# A nanobody and its variants against a DUF2750 domain-containing protein

The starting design is a 122-residue nanobody (VHH), modelled with all three of its CDR loops against a DUF2750 domain-containing protein from Pseudomonadota. All structures and binding effects described here are computed rather than measured.

Target sequence: MMAIHLMADLESDKQRFITRARQSGKVWGLRWKEDGEDKWAYCLSNNTEGDDDLESDISVFVFWSDQAYARRHAVAEWAKYVATSIELDEFIEYWLSNMQEEGVLVGVNFNAELAGIELEPAVLAEALAG

Starting design: AVQLQASGGGFVQPGGSLRLSCAASGFLPFILSMGWFRQAPGKEREFVSAIRLNDGRTYYADSVKGRFTISRDNSKNTVYLQMNSLRAEDTATYYCAATNKVILTLGNVNYWGQGTQVTVSS

Predicted complex (target, then binder):
């Protein structure tokens, strides 16, 4: 019911990410640079909710298909972050491969409540490559 | 992949000081904490200190609190361990470690540096 409806919306957001990223050749993250800082926005996996364990919680690094979508999330804890593009080939070959090796997840086109599909990086890489 | 290069070990008298350095290179955006572990011969590797890279919060093993200080230089992707008031029991190989978790533990290390030897002896 509500969960089924929400999942359809989140699946649509994921598909839009894939489609638009392939069309534009870019993805956008939120990046904070200050005096040598180089941080990218992340959150903790929603699949580990109910047992808050910062030692074992899986990090989800978040990206958007469009600059405007990314910029809308530069609020609260991400207020200092700037929407920053990554070339799609670099994202697939370098970013997602390193993320898979490290055991983090990737979140794509999360909505204003930071809800969205969390993916294994390798799964997303295959979808983006085609 | 991430490479960690540890340095700064050596021989020092009890009460002396040393500063260890760990320089990180490679794919760094997802490393969330860095720190130090140590291992004396015949002993298990143990946590020494860590720093969270997103907010600079620091953590210390009880045995080193007040004597050791971890810090970082973001422009060089380097963390430091200032070790003061060194004691014989601080003698160990010190290993730099990095994790993609918020809090660094022995069980969640993604990358290890090569060890650097610290020997505290009269």
């Amino acid at each position: 019911m509500m969960a089924i409806h929400l999942m359809a919306d989140l699946e649509s957001d994921k598909q839009r990410f894939i489609t638009r990223a392939r069309q534009s050749g870019k993805v956008w993250g939120l990046r904070w640079k200050e005096d040598g800082e180089d941080k990218w926005a992340y959150c903790l996996s929603n699949n580990t909710e109910g047992d808050d364990d910062l030692e074992s919680d899986i990090s989800v690094f978040v990206f958007w298909s469009d600059q405007a979508y990314a910029r809308r999330h530069a609020v609260a804890e991400w207020a200092k972050y700037v929407a920053t593009s990554i070339e799609l080939d670099e994202f697939i070959e370098y970013w997602l491969s390193n993320m898979q090796e490290e055991g983090v997840l990737v979140g794509v086109n999360f909505n204003a409540e930071l809800a969205g599909i969390e993916l294994e990086p390798a799964v997303l890489a295959e979808a983006l490559a085609g | 992949a991430v490479q960690l290069q540890a340095s700064g070990g050596g021989f020092v008298q009890p009460g002396g000081s040393l500063r260890l350095s760990c320089a990180a290179s490679g794919f760094l955006p997802f490393i969330l904490s860095m720190g130090w572990f140590r291992q004396a011969p015949g002993k298990e590797r143990e946590f020494v200190s860590a720093i969270r890279l997103n907010d600079g919060r620091t953590y210390y093993a009880d045995s080193v609190k007040g004597r050791f200080t971890i810090s970082r230089d973001n422009s060089k992707n380097t963390v430091y361990l200032q070790m003061n008031s060194l004691r014989a029991e601080d003698t160990a190989t010190y290993y730099c470690a990095a994790t993609n978790k918020v809090i660094l533990t022995l069980g969640n290390v993604n990358y290890w540096g090569q060890g650097t030897q610290v020997t505290v002896s009269s």

Residues are numbered sequentially along each chain, not by an antibody scheme. In CDR1, Phe27, Pro29 and Phe30 gather around Trp95 on a target helix. CDR2 and the nearby framework meet the target strand bearing Glu37, Lys39 and Tyr42. CDR3 lies along an acidic target loop, from Leu54 to Asp57, and also reaches target Glu102. Each variant is made from the best design so far and compared with it, and only improvements are carried forward.

## 1. I103T

Ile103 in CDR3 rests against target Leu54 and Glu55. The I103T variant is predicted to bind less tightly than the starting design. No reliable pose emerges, but threonine is smaller and more polar, and probably covers the target leucine less well.

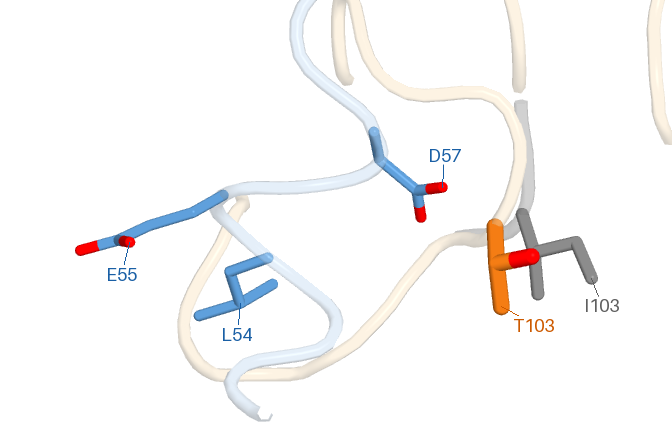
I103T beside target Leu54, Glu55 and Asp57, with the old side chain gray, the new one orange and target residues blue. In every panel, a dashed line is a polar contact in that particular model; the text counts only contacts that most of the models share.

## 2. V102S

The neighboring binder residue, Val102, sits against target Tyr42 and Leu54. Following V102S, predicted binding is reduced. The new contacts are uncertain, though a small hydroxyl-bearing side chain seems a poor match for an aromatic ring and a leucine.

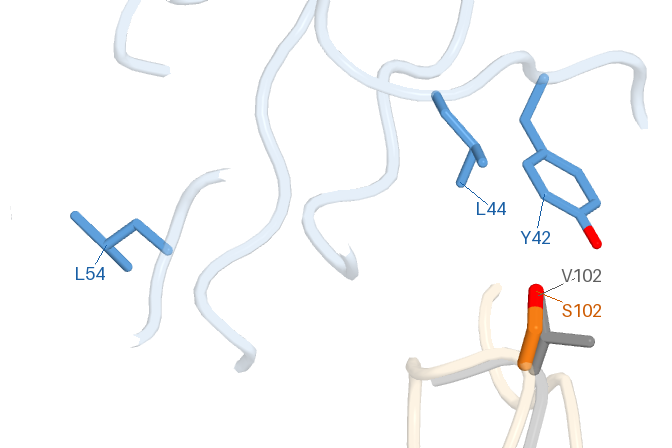
V102S with target Tyr42, Leu44 and Leu54.

## 3. G26I/Y111R

Binder Gly26 only grazes target Tyr94, while binder Tyr111 lies against target Glu102 and hydrogen-bonds to it. Together, the substitutions amount to a predicted loss for binding. The complex cannot be modelled with confidence. Either the added bulk at position 26 or the missing ring at 111 could be responsible.

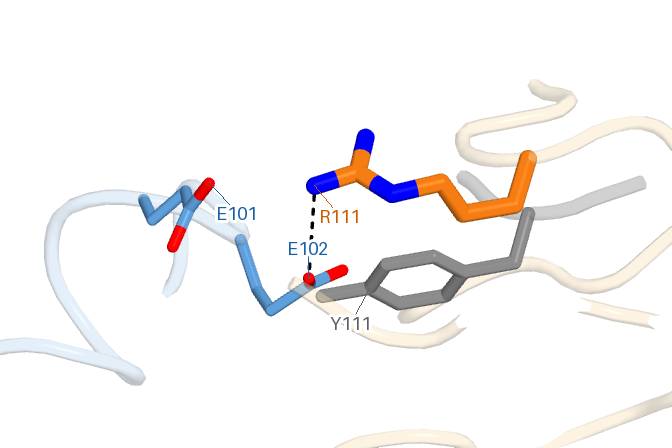
Y111R with target Glu101 and Glu102.

## 4. N54D

Asn54 in CDR2 hydrogen-bonds to target Tyr42 and, through its backbone, to target Lys39. The N54D variant is predicted to bind far more tightly than the starting design, and becomes the best design so far.

Aspartate keeps both bonds. Elsewhere, binder Phe30 gains contact with target Glu102, and binder Phe27 loses contact with target Tyr94. The local contacts do not explain so large a gain. A plausible reason is electrostatic: aspartate preserves the shape of asparagine while placing a negative charge near the target lysine.

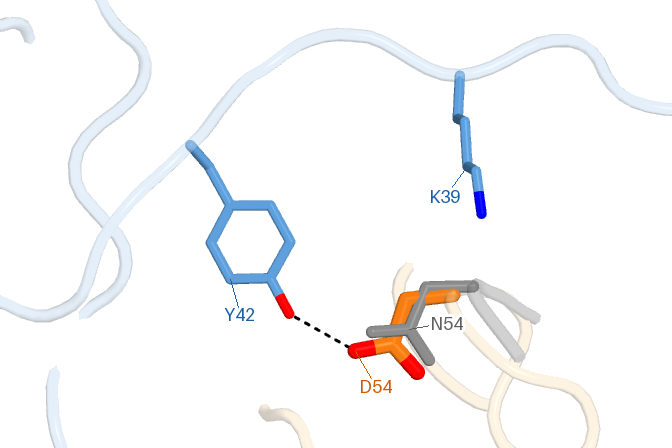
N54D with target Lys39 and Tyr42.

## 5. K101R

Binder Lys101 lies along Glu55, Ser56 and Asp57 of the target loop. Following K101R, computed binding is sharply reduced.

Arginine forms a salt bridge with target Asp57 and touches Ile58, but leaves Glu55 and Ser56. Binder Val102 also loses its packing and a backbone hydrogen bond with target Leu54. The charge is unchanged, so the larger guanidinium group probably upsets the fit between the loops.

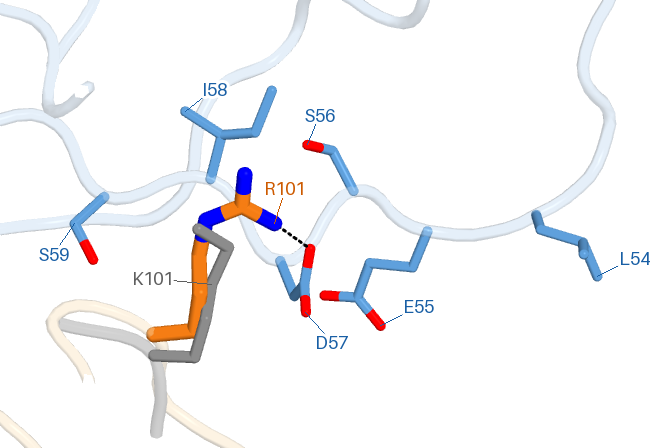
K101R with the target stretch from Leu54 to Ser59.

## 6. N108K

Binder Asn108 hydrogen-bonds to the backbone of target Glu55. In the prediction, N108K is a large loss for binding.

Lysine trades that bond for a salt bridge with target Asp57. Meanwhile, binder Lys101 loses contact with target Glu55 and Ser56, and binder Val102 loses its backbone bond to target Leu54. An added charge pair apparently cannot make up for a loosened CDR3.

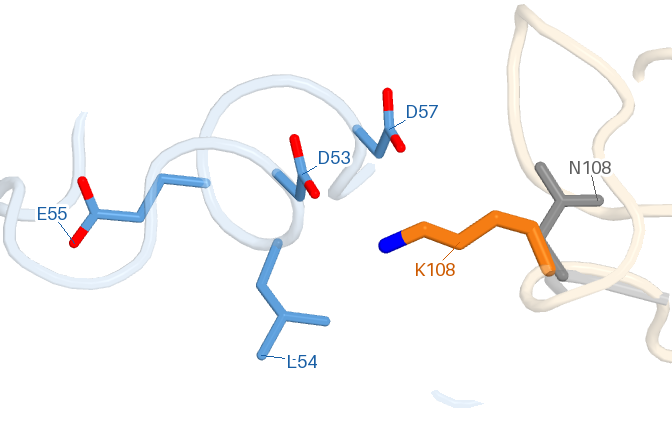
N108K with target Asp53, Leu54, Glu55 and Asp57.

## 7. V102W

Binder Val102 touches target Tyr42 and Leu54, and its backbone hydrogen-bonds to that of Leu54. The V102W variant is expected to bind far less tightly than the best design so far. It yields no dependable pose. The indole is probably too bulky, which, taken with the serine result, suggests a site suited to a compact nonpolar group.

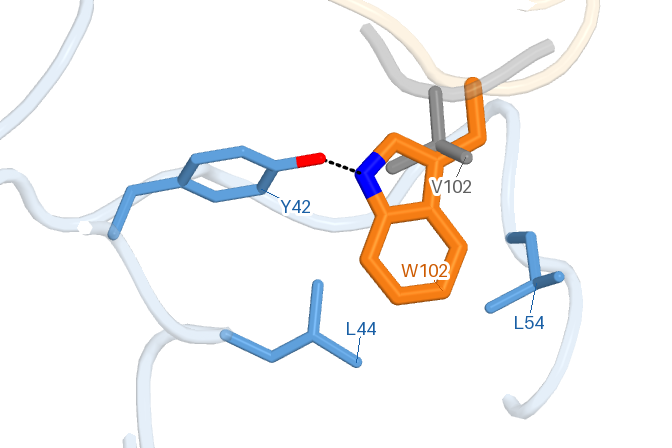
V102W with target Tyr42, Leu44 and Leu54.

## 8. V102L/T105V

This variant changes binder Val102, next to target Tyr42 and Leu54, and binder Thr105, which leans on target Glu55. Following V102L/T105V, modelled binding is reduced.

The new leucine keeps the packing and backbone bond with target Leu54 but no longer meets Tyr42, while the new valine still touches Glu55. The cost may lie in the lost aromatic contact or in removing a hydroxyl beside an acidic residue, and the two cannot be separated here.

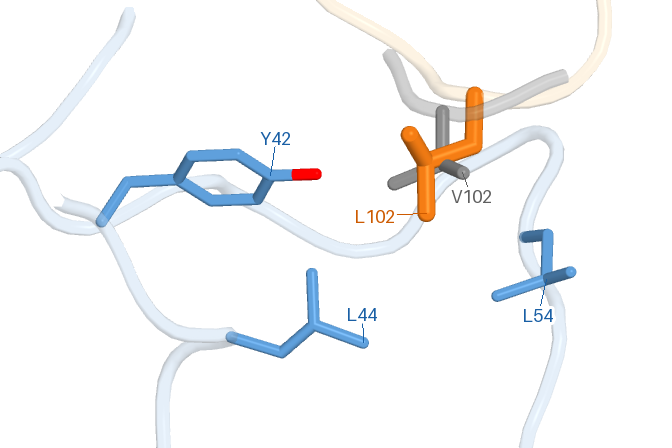
V102L with target Tyr42, Leu44 and Leu54.

## 9. I103A

Binder Ile103 covers target Leu54 and Glu55 and shares a backbone hydrogen bond with Leu54. I103A registers as a large predicted loss for binding. Its pose is unresolved, but as with threonine, removing nonpolar surface is the likely cause.

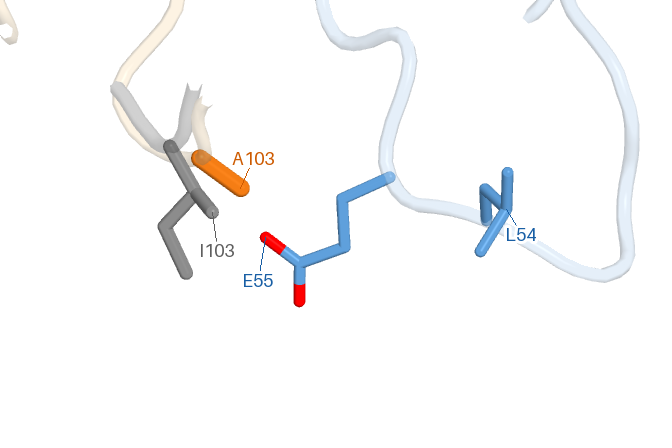
I103A with target Leu54 and Glu55.

## 10. L53V

Leu53 in CDR2 makes only glancing contact with target Glu37 and Lys39. The L53V variant is predicted to bind about as tightly as the best design so far, and is not retained. Valine is just as peripheral, which suggests that neither nonpolar side chain contributes much.

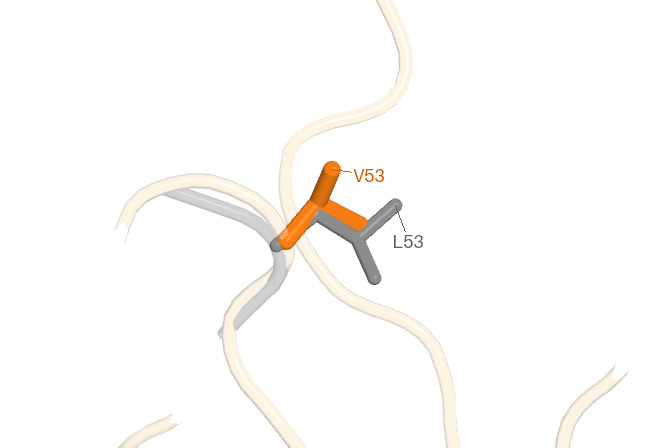
L53V, with no target residue near enough to be drawn.

## 11. D54L/I103L

Binder Asp54 hydrogen-bonds to target Lys39 and Tyr42, and binder Ile103 lies on target Leu54 and Glu55. Following D54L/I103L, predicted binding is greatly reduced.

No trustworthy pose is available. Leucine at binder position 54 has neither a charge nor a side-chain hydrogen-bond acceptor, a likely penalty, although the altered branching at 103 may also matter.

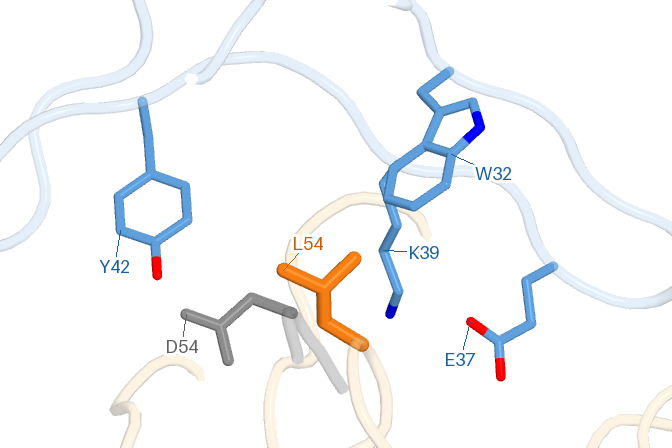
D54L with target Trp32, Glu37, Lys39 and Tyr42.

## 12. L53R/G107R

Binder Leu53 brushes target Glu37 and Lys39, while Gly107 in CDR3 has no persistent partner on the target. The pair of substitutions is a computed gain for binding, and both join N54D in the best design so far.

Binder Arg53 hydrogen-bonds to the backbone of target Asp38, and framework Asn74 gains packing and a hydrogen bond with target Glu37. Binder Arg107 makes no lasting contact. The new bonds may account for the gain, but either arginine could also help through longer-range attraction to this acidic target.

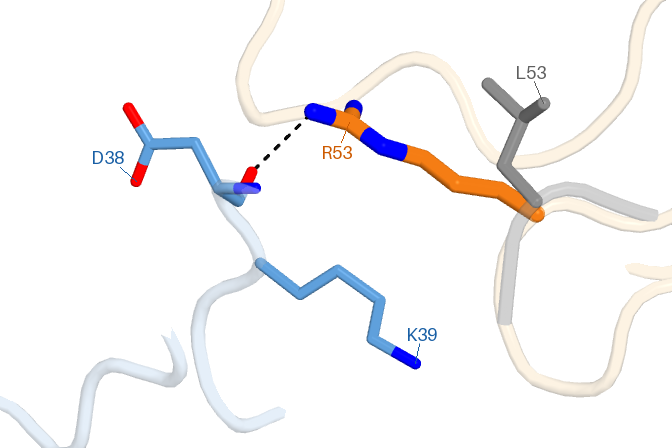
L53R with target Asp38 and Lys39.

## 13. R53N/I103K

Binder Arg53 bonds to the backbone of target Asp38, and binder Ile103 rests on target Leu54 and Glu55. The R53N/I103K variant is predicted to bind less tightly than the best design so far.

Asparagine gives up the Asp38 bond, and its backbone bonds to target Lys39. The new lysine keeps the contacts of isoleucine and adds a salt bridge with target Glu55. That bridge apparently fails to offset the loss of the arginine, the branched nonpolar side chain, or both.

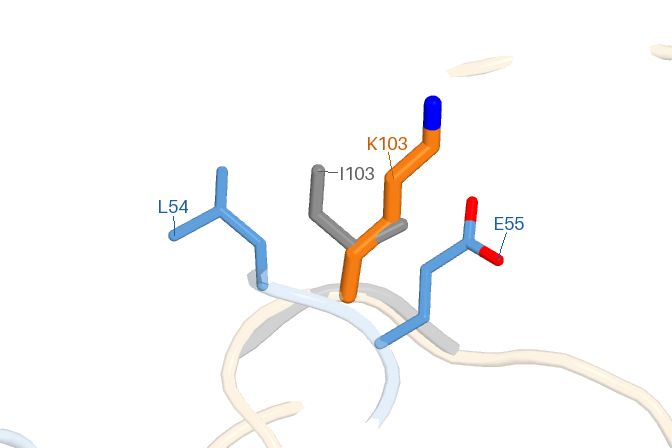
I103K with target Leu54 and Glu55.

## 14. N100S

Binder Asn100 touches target Val104 and hydrogen-bonds to the backbone of target Glu102, while its own backbone bonds to target Ser59. Following N100S, predicted binding is enhanced, and the substitution is carried forward.

Serine keeps both bonds without touching Val104, and binder Tyr111 gains packing against target Glu101. The shorter side chain may do the same polar job while letting CDR3 settle closer to the helix.

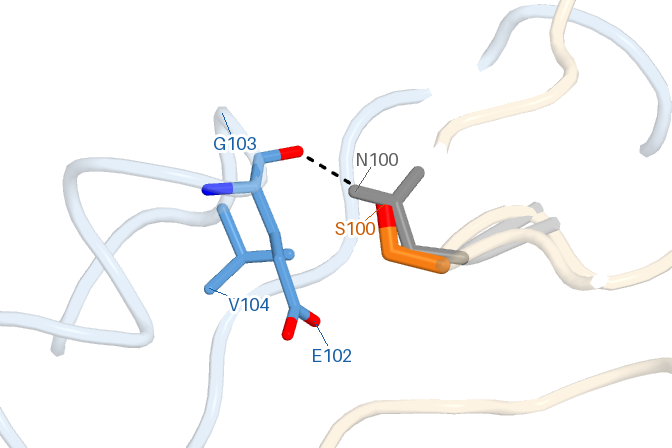
N100S with target Glu102, Gly103 and Val104.

## 15. F27I

Phe27 in CDR1 lies against Tyr94, Trp95 and Asn98 of the target helix. In the model, F27I is a large loss for binding.

Isoleucine finds no stable contact, and target Glu101 loses both its hydrogen bond to the backbone of binder Ala1 and its packing with binder Tyr111. A flat ring probably spans this aromatic patch in a way that a shorter, branched side chain cannot.

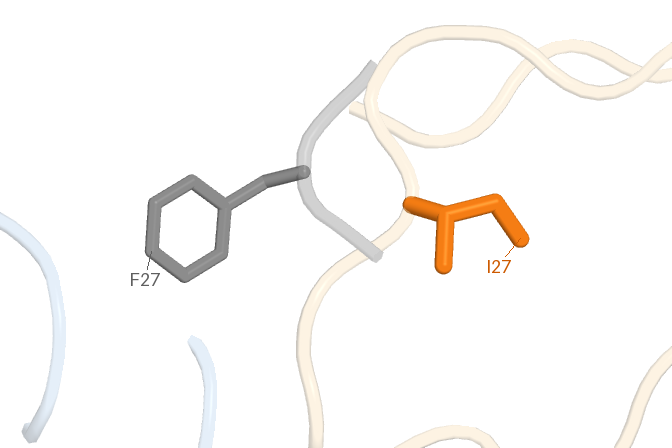
F27I, with the old binder laid onto the new pose and no target residue near enough to be drawn.

## The resulting design

The best design overall is variant 14, which carries L53R/N54D/N100S/G107R. It is predicted to bind far more tightly than the starting design, and its interface is modelled with confidence.

Final sequence: AVQLQASGGGFVQPGGSLRLSCAASGFLPFILSMGWFRQAPGKEREFVSAIRRDDGRTYYADSVKGRFTISRDNSKNTVYLQMNSLRAEDTATYYCAATSKVILTLRNVNYWGQGTQVTVSS

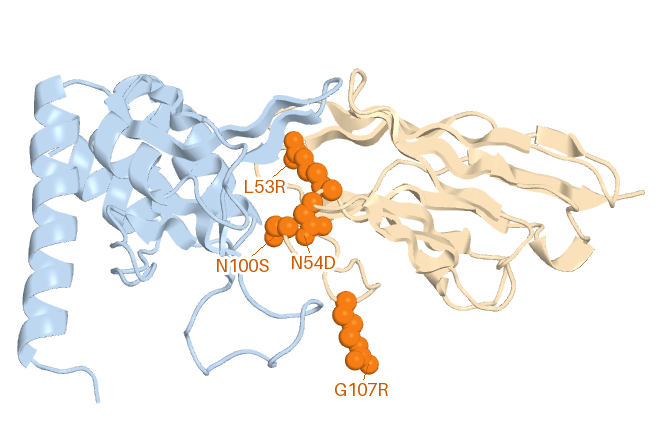
The whole final complex, with the target pale blue, the binder pale orange and the side chains that differ from the start as orange spheres.

## What this target wants from a binder

At the target helix, the predictions favor an aromatic ring at binder position 27. Binder Pro29, Phe30 and Tyr111 complete that surface, although none is varied alone.

At the target strand, they favor aspartate at binder position 54, near target Lys39 and Tyr42. Arginines at binder positions 53 and 107 help as a pair, with their separate shares unknown.

In CDR3, the predictions favor a close fit: a small polar serine at 100, lysine at 101, compact nonpolar valine at 102, the larger isoleucine at 103, and asparagine at 108 to bond with the target backbone. They disfavor shrinking 103 and making 102 either polar or bulky. They also caution against treating the acidic loop as a simple patch of charge, since each variant that adds a salt bridge to target Glu55 or Asp57 loses other contacts and is predicted to bind less tightly.